Designing a minibinder against a DUF7831 domain-containing protein

The target was a DUF7831 domain-containing protein, with this sequence: MNNRKKSKILIFNGFWTEKDVLNFPRGLFVYGDNDAQFGKGGQAIIRDLSNTIGLSTKKYPTHDKNSYYTDKEYEQNIVKINKGIQNIITKSKKYDYVVLPRDGFGTGLSKLPEKAPKTFKYLCEQIEILKQNL

The binder started from this sequence: MTAQEAYEKFKASGDLSLLASAIGIKVEAVKNVEYDADENELTFYLDEGKDEGLEIDGSDVDF

Structure prediction before any mutation:
């Protein structure tokens, strides 16, 4: 009787490069993204590679104040996060592992803890559920 | 074989091939591996001189 489920989750400690992703084709790398799906800032340096998927945590890759999620749009933000999580689950079926950044999502260029703390709490909760279920 | 046994084979030979192939990473991408027996955890270091790499529970890998 063996009920232990093996986890698909790997944690990447540090900042990844395109070479890291190319060297690990069995892994799906999840990077922090923006709604425009544009730019290669921060975690998104790998966006052009096929074994990656974005999880949007800001509107645009720029520094304008309207580029950021805020809690004024909390209900819209959680819909986007839910869809991003579902997209990760769906694409992960094609891979042996899902690779998550140790630093998490939303803490870098997206500044979620500062600009959208309620949204950030929801995101962290959903990531923990994802880790438990993959 | 266990993660500890696979790690010991690497330490004895200097050959990363068994560990790299078990998770499907290119062997030339792996600079070193460390093993934490208390956590049964392998860390695959990918950059020389940096504390950066993939962390995996040894029980999640078939060796």
């Amino acid at each position: 009787m063996n009920n232990r489920k093996k986890s698909k989750i790997l944690i990447f400690n540090g900042f990844w490069t395109e070479k890291d992703v190319l060297n690990f084709p069995r892994g799906l790398f999840v990077y922090g993204d923006n709604d425009a799906q544009f730019g290669k800032g921060g975690q998104a340096i790998i966006r052009d590679l096929s074994n990656t998927i974005g999880l949007s945590t800001k509107k645009y890759p720029t520094h304008d104040k309207n580029s950021y999620y805020t809690d004024k749009e909390y209900e819209q933000n959680i819909v986007k996060i839910n869809k991003g999580i579902q997209n990760i689950i769906t694409k992960s079926k094609k891979y042996d592992y899902v690779v998550l950044p140790r630093d998490g999502f939303g803490t870098g260029l997206s500044k979620l803890p500062e600009k959208a703390p309620k949204t950030f709490k929801y995101l962290c909760e959903q990531i923990e559920i994802l880790k438990q279920n993959l | 074989m266990t993660a500890q046994e696979a790690y010991e084979k690497f330490k004895a030979s200097g050959d990363l091939s068994l560990l790299a192939s078990a998770i499907g990473i290119k062997v030339e991408a792996v600079k070193n591996v460390e093993y934490d027996a208390d956590e049964n955890e392998l860390t695959f270091y990918l950059d020389e001189g940096k504390d950066e790499g993939l962390e995996i529970d040894g029980s999640d890998v078939d060796f």

All structures and binding outcomes here were computed, and none has been checked by experiment.

The first variant carried Ala29Leu and Leu46Ser, and predicted affinity worsened. One replacement enlarged a loop residue, and the other made a position in the second strand polar. Neither this variant nor the starting binder could be placed reliably on the target, so contacts offered no explanation. The starting binder remained the working design.

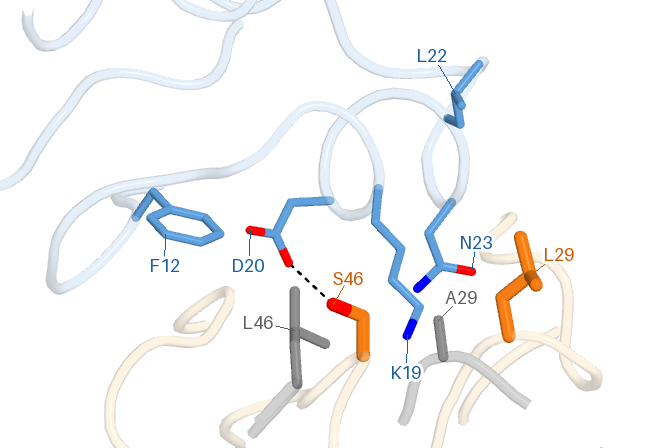
Leu46Ser and Ala29Leu near target Phe12, Asp20 and Asn23, with old side chains gray, new ones orange and target residues blue. Here and below, any dashes link polar atoms that lie close in one sampled model; the text counts only contacts that most of the models share.

Once Glu52Val, Gly53Ser and Asp57Pro were made, the modelled interaction was greatly strengthened, and a definite binding position emerged. In the binder's third strand, Val52 nestled against target Leu10, Phe12 and Phe24, a hydrophobic patch that probably suited valine better than charged glutamate. Binder Ser53 paired its backbone with target Ile11 and hydrogen-bonded to target Arg102, while the loop proline made no lasting contact. Their contributions could not be separated, and all three entered the working design.

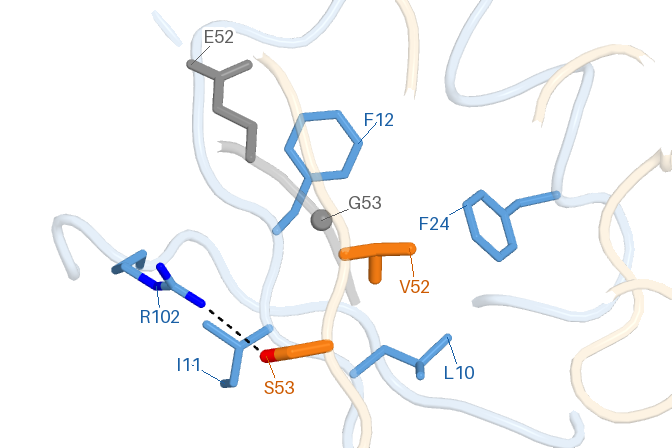
Glu52Val and Gly53Ser beside target Leu10, Ile11, Phe12, Phe24 and Arg102, with the old binder overlaid on the new pose.

For Lys50Thr with Phe63Asp, predicted binding was far weaker than in the working design. Threonine kept the third strand's contact with target Phe12 but lost lysine's salt bridge to target Asp20, a likely contributor. Binder position 63 stayed off the interface. Elsewhere, contacts with target Asn23, Phe24 and Tyr97 were lost, although binder Asp47 gained a salt bridge to target Lys19.

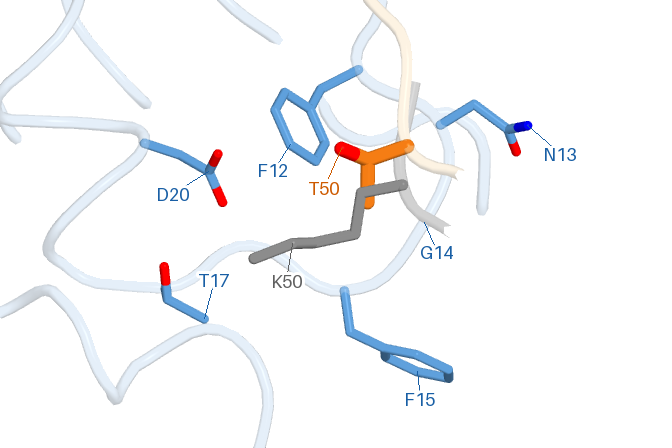
Lys50Thr near target Phe12, Asn13 and Asp20.

Asp47Glu, Lys50Thr and Leu54Trp together were predicted to be strongly unfavorable. The binder no longer had a reliable placement. Its lysine partner for target Asp20 was gone again, and tryptophan may have been too bulky where binder Leu54 had rested against target Leu10.

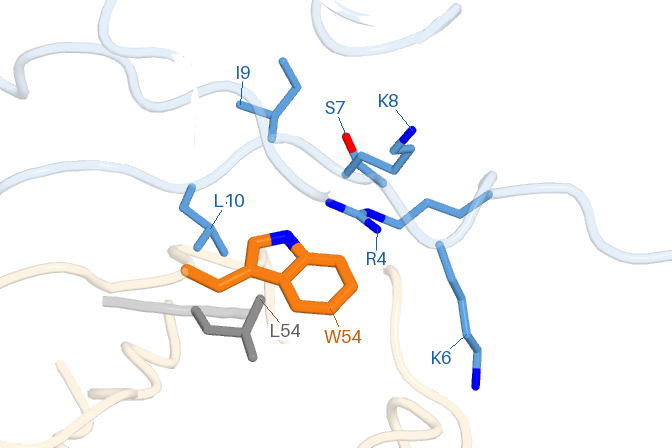
Leu54Trp near target Lys6, Ser7 and Leu10.

With Leu16Ile and Asp38Glu, expected binding stayed about where it was. These conservative replacements, in the second helix and a loop, made no sustained target contact. Binder Ile23 picked up a contact with target Leu10, but the variant was not kept.

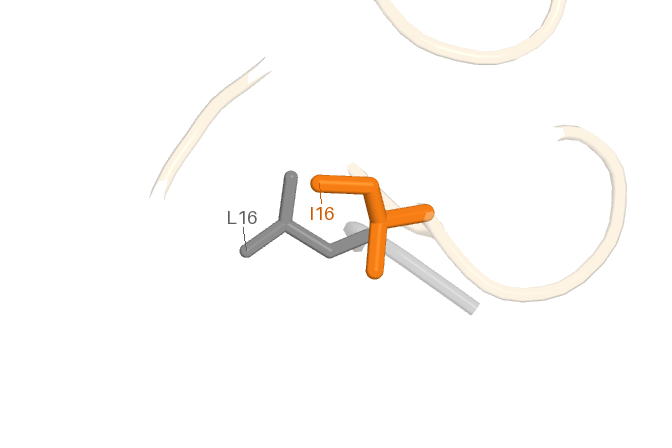
Leu16Ile, with no target residue near enough to draw.

Next came Asp62Asn, and predicted affinity was essentially maintained. The neutral amide near the binder's end only grazed target Lys8, apparently too lightly to matter. The working design kept its aspartate.

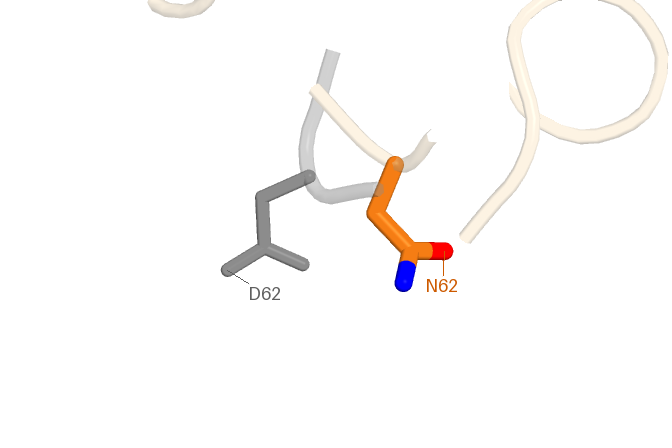
Asp62Asn, with no target residue within drawing range.

Once Glu41Leu was made, the computed interaction was strengthened. Neither side chain at this second-strand position engaged the target, and the binder even lost the backbone hydrogen bond from its Ala22 to target Tyr97 and the contact between its Ile25 and target Asn23. The contacts therefore did not explain the gain, though leucine may have suited the binder's own fold better. Leu41 was carried forward.

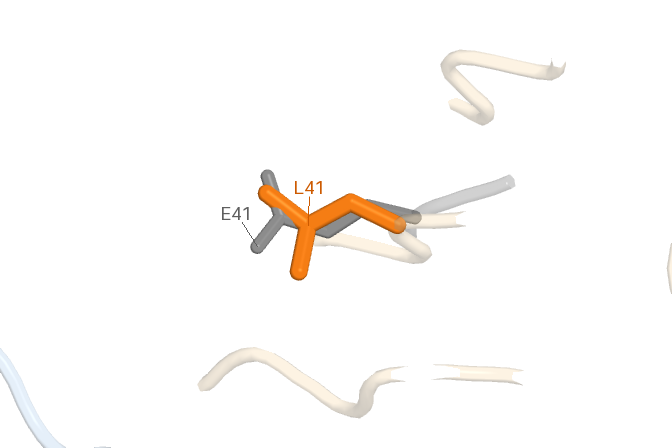
Glu41Leu, with no target residue close enough to show.

For Ala12Glu, Ile25Met and Val61Ile, the binding prediction was about unchanged, and the working design stood. Methionine lay against target Phe24 as isoleucine had, suggesting that this loop site accepted another hydrophobic side chain. Binder position 12 stayed off the interface, Ile61 gave up valine's contacts with target Arg4 and Lys6, and binder Leu54 left target Ser7.

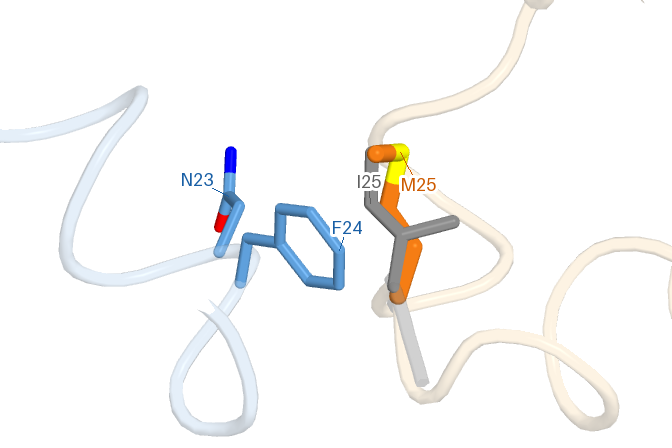
Ile25Met beside target Asn23 and Phe24.

Ile23Pro was predicted to be unfavorable. This second-helix position traded its contact with target Tyr97 for one with target Leu10. Binder Ala22 regained its hydrogen bond to that tyrosine, while binder Val61 lost target Arg4. Proline lacks a backbone amide hydrogen and may have strained the helix.

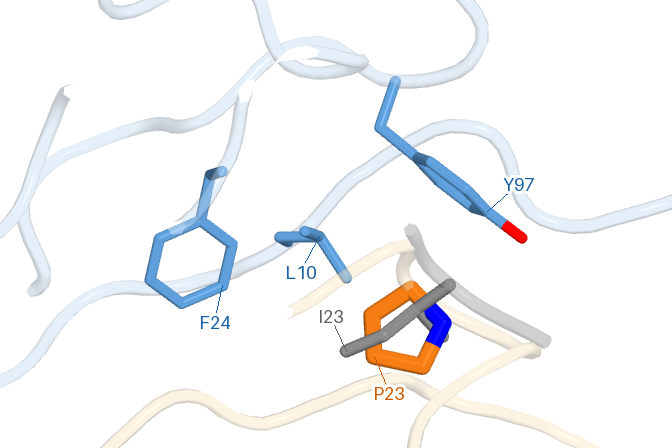
Ile23Pro among target Leu10, Phe24 and Tyr97.

With Asp51Thr, modelled binding stayed roughly level. Threonine preserved the backbone pairing with target Asn13 but lost aspartate's other contacts there and its salt bridge to target Arg102. Binder Val52 also slipped off target Phe12. The backbone thus seemed to matter more than the charge at this third-strand position. The working design retained Asp51.

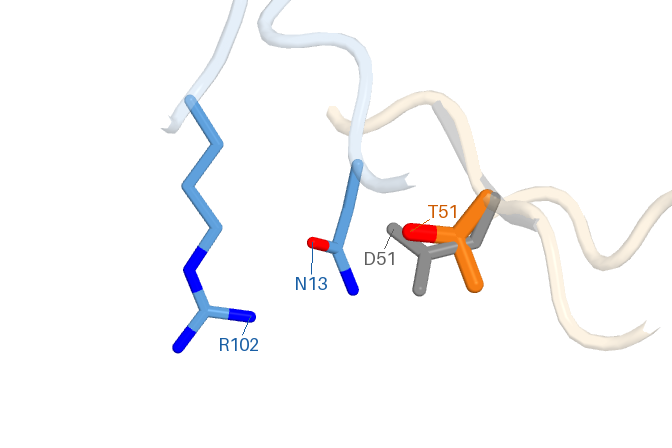
Asp51Thr beside target Asn13 and Arg102.

Another variant combined Ala29Leu, Ser53Thr and Val61Ile, and predicted affinity worsened. Binder Leu29 still touched target Asn23 and binder Thr53 still paired with target Ile11, but the isoleucine again missed target Arg4 and Lys6. Despite gains elsewhere, binder Lys26 lost its hold on target Asn23, and binder Leu46 left target Phe12. The larger leucine might have crowded its loop, but no replacement could be singled out.

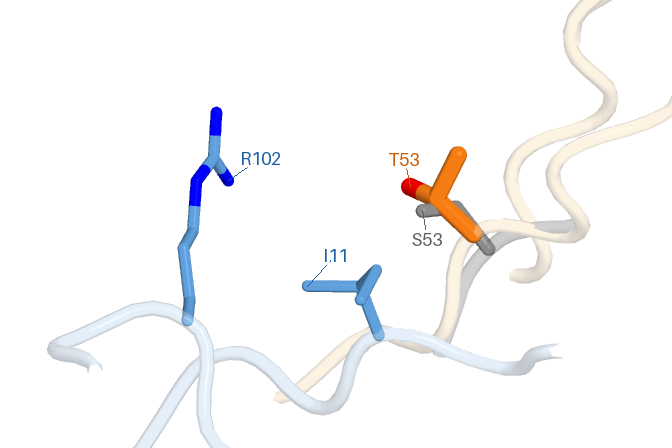
Ser53Thr near target Ile11 and Arg102.

Once Tyr7Phe, Gly24Ala and Lys26Asp were made, the predicted interaction was severely undermined. Binder position 7 stayed clear of the target, and the new alanine met target Arg26. Binder Asp26 merely brushed target Asn23, losing the backbone hydrogen bond, and binder Val61 lost target Arg4. Removing a flexible glycine or reversing the charge may have unsettled the loop.

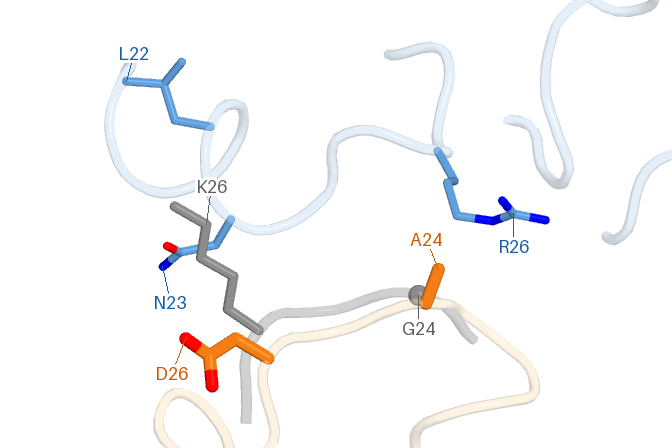
Gly24Ala and Lys26Asp beside target Leu22, Asn23 and Arg26.

For Leu46Pro with Asp51Ser, computed binding was far weaker, and no dependable placement remained. The leucine had leaned on target Phe12, and the aspartate had engaged target Asn13 and Arg102. Since binder position 51 had tolerated threonine, the likelier cause was proline disrupting the second strand, though it was not tested alone.

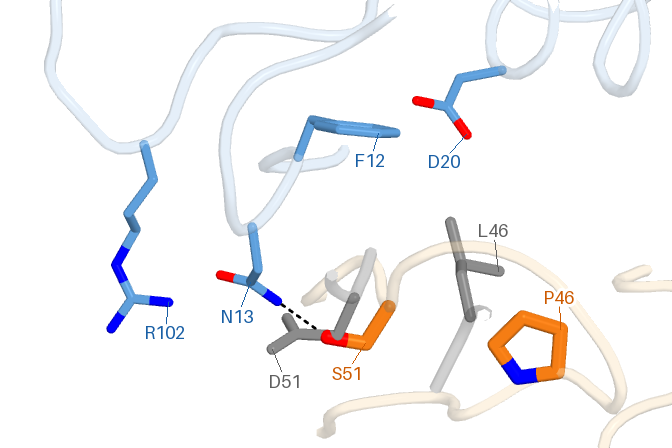
Asp51Ser and Leu46Pro near target Phe12, Asn13, Asp20 and Arg102.

Ile23Phe with Pro57Trp was modelled as strongly unfavorable. Phenylalanine still reached target Tyr97, but tryptophan lost the contact that proline by then made with target Lys5. The binder shifted, shedding contacts with target Arg4, Ser7 and Arg102. Either aromatic side chain may have been too large for the earlier fit.

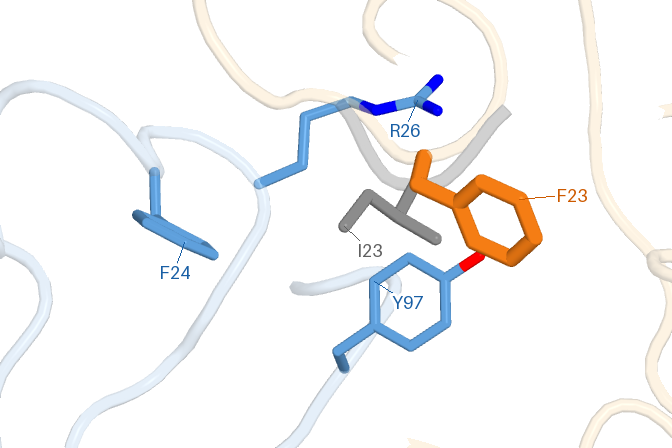
Ile23Phe among target Phe24, Arg26 and Tyr97.

With Lys50Ile, expected binding went down. Isoleucine kept neither the salt bridge to target Asp20 nor the contact with target Phe12. The binder moved so that its Ser53 replaced its Asp51 opposite target Asn13, and its Leu54 reached target Phe12. This lone replacement suggested that lysine helped hold the strand in register, consistent with both variants bearing threonine there.

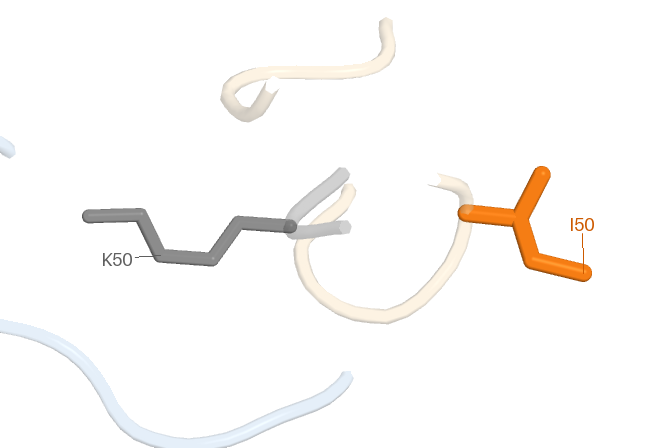
Lys50Ile, with the old binder overlaid on the new pose and no target residue near enough to draw.

Then came Ile25Arg, and predicted affinity worsened sharply. Arginine still lay against target Phe24, but neighboring binder Lys26 lost its backbone bond and packing with target Asn23. Binder Asp51 also lost its salt bridge, while binder Ala22 bonded to target Tyr97 again. Given the tolerance for methionine, a charge beside the phenylalanine seemed a likelier problem than length alone.

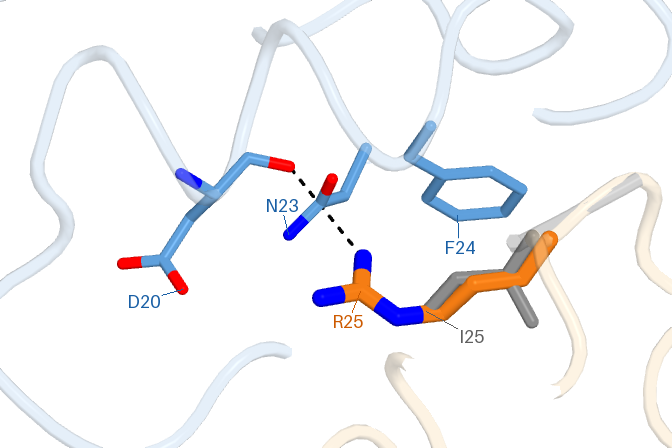
Ile25Arg near target Asp20, Asn23 and Phe24.

Once Leu16Ile and Asp62Glu were made, the modelled interaction was strengthened, and both were kept. Binder Ile16 stayed off the interface, and the glutamate only skimmed target Lys6, as aspartate had. Binder Ile56 gained a contact with that lysine, which may have helped. Leu16Ile had appeared in a neutral variant earlier, but in different company, so neither replacement earned sole credit.

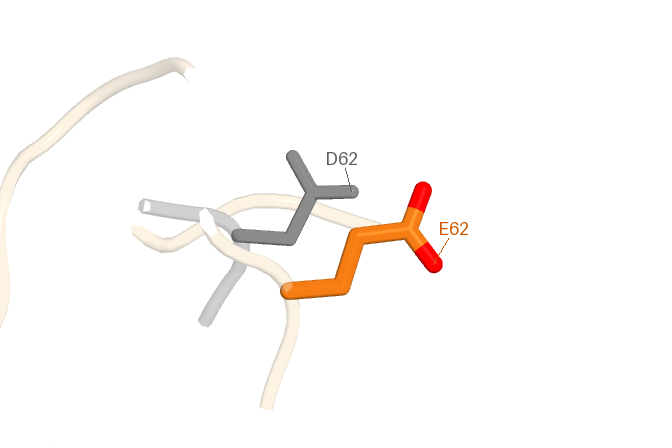
Asp62Glu, with no target residue close enough to draw.

That variant was the best overall, with a confidently modelled interface and far better predicted binding than the start. It carried Leu16Ile, Glu41Leu, Glu52Val, Gly53Ser, Asp57Pro and Asp62Glu, giving this sequence: MTAQEAYEKFKASGDISLLASAIGIKVEAVKNVEYDADENLLTFYLDEGKDVSLEIPGSDVEF

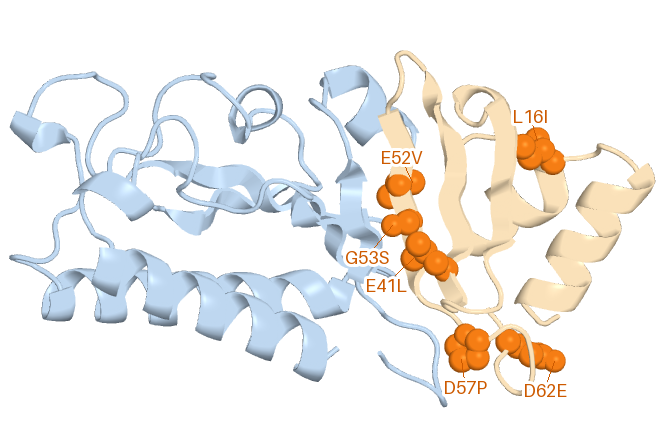
The final complex, with the target pale blue, the binder pale orange and the side chains changed from the start as orange spheres.

For this target, the predictions favored a binder strand whose positions 51, 53 and 55 paired backbones with target Asn13, Ile11 and Ser7. Medium-sized hydrophobic side chains, the binder's Ile23, Ile25, Leu46, Val52 and Leu54, covered target Leu10, Phe12, Phe24 and Tyr97. Binder Lys50 supplied a long, positive side chain for target Asp20, and the backbone of binder Lys26 held target Asn23, with a small alanine at binder position 29 alongside. The binder's Ile56, Pro57 and Val61 lay along the target's basic amino-terminal stretch, where binder Asp60 formed a salt bridge with target Arg4.

The predictions also favored leucine at binder position 41, away from the interface. They disfavored losing the binder's Lys50, arginine at position 25 and proline at 23. With less certainty, because the replacements came in groups, they argued against proline or serine at 46, bulky aromatics at 23, 54 or 57, and changes that pulled the binder's loop away from target Asn23.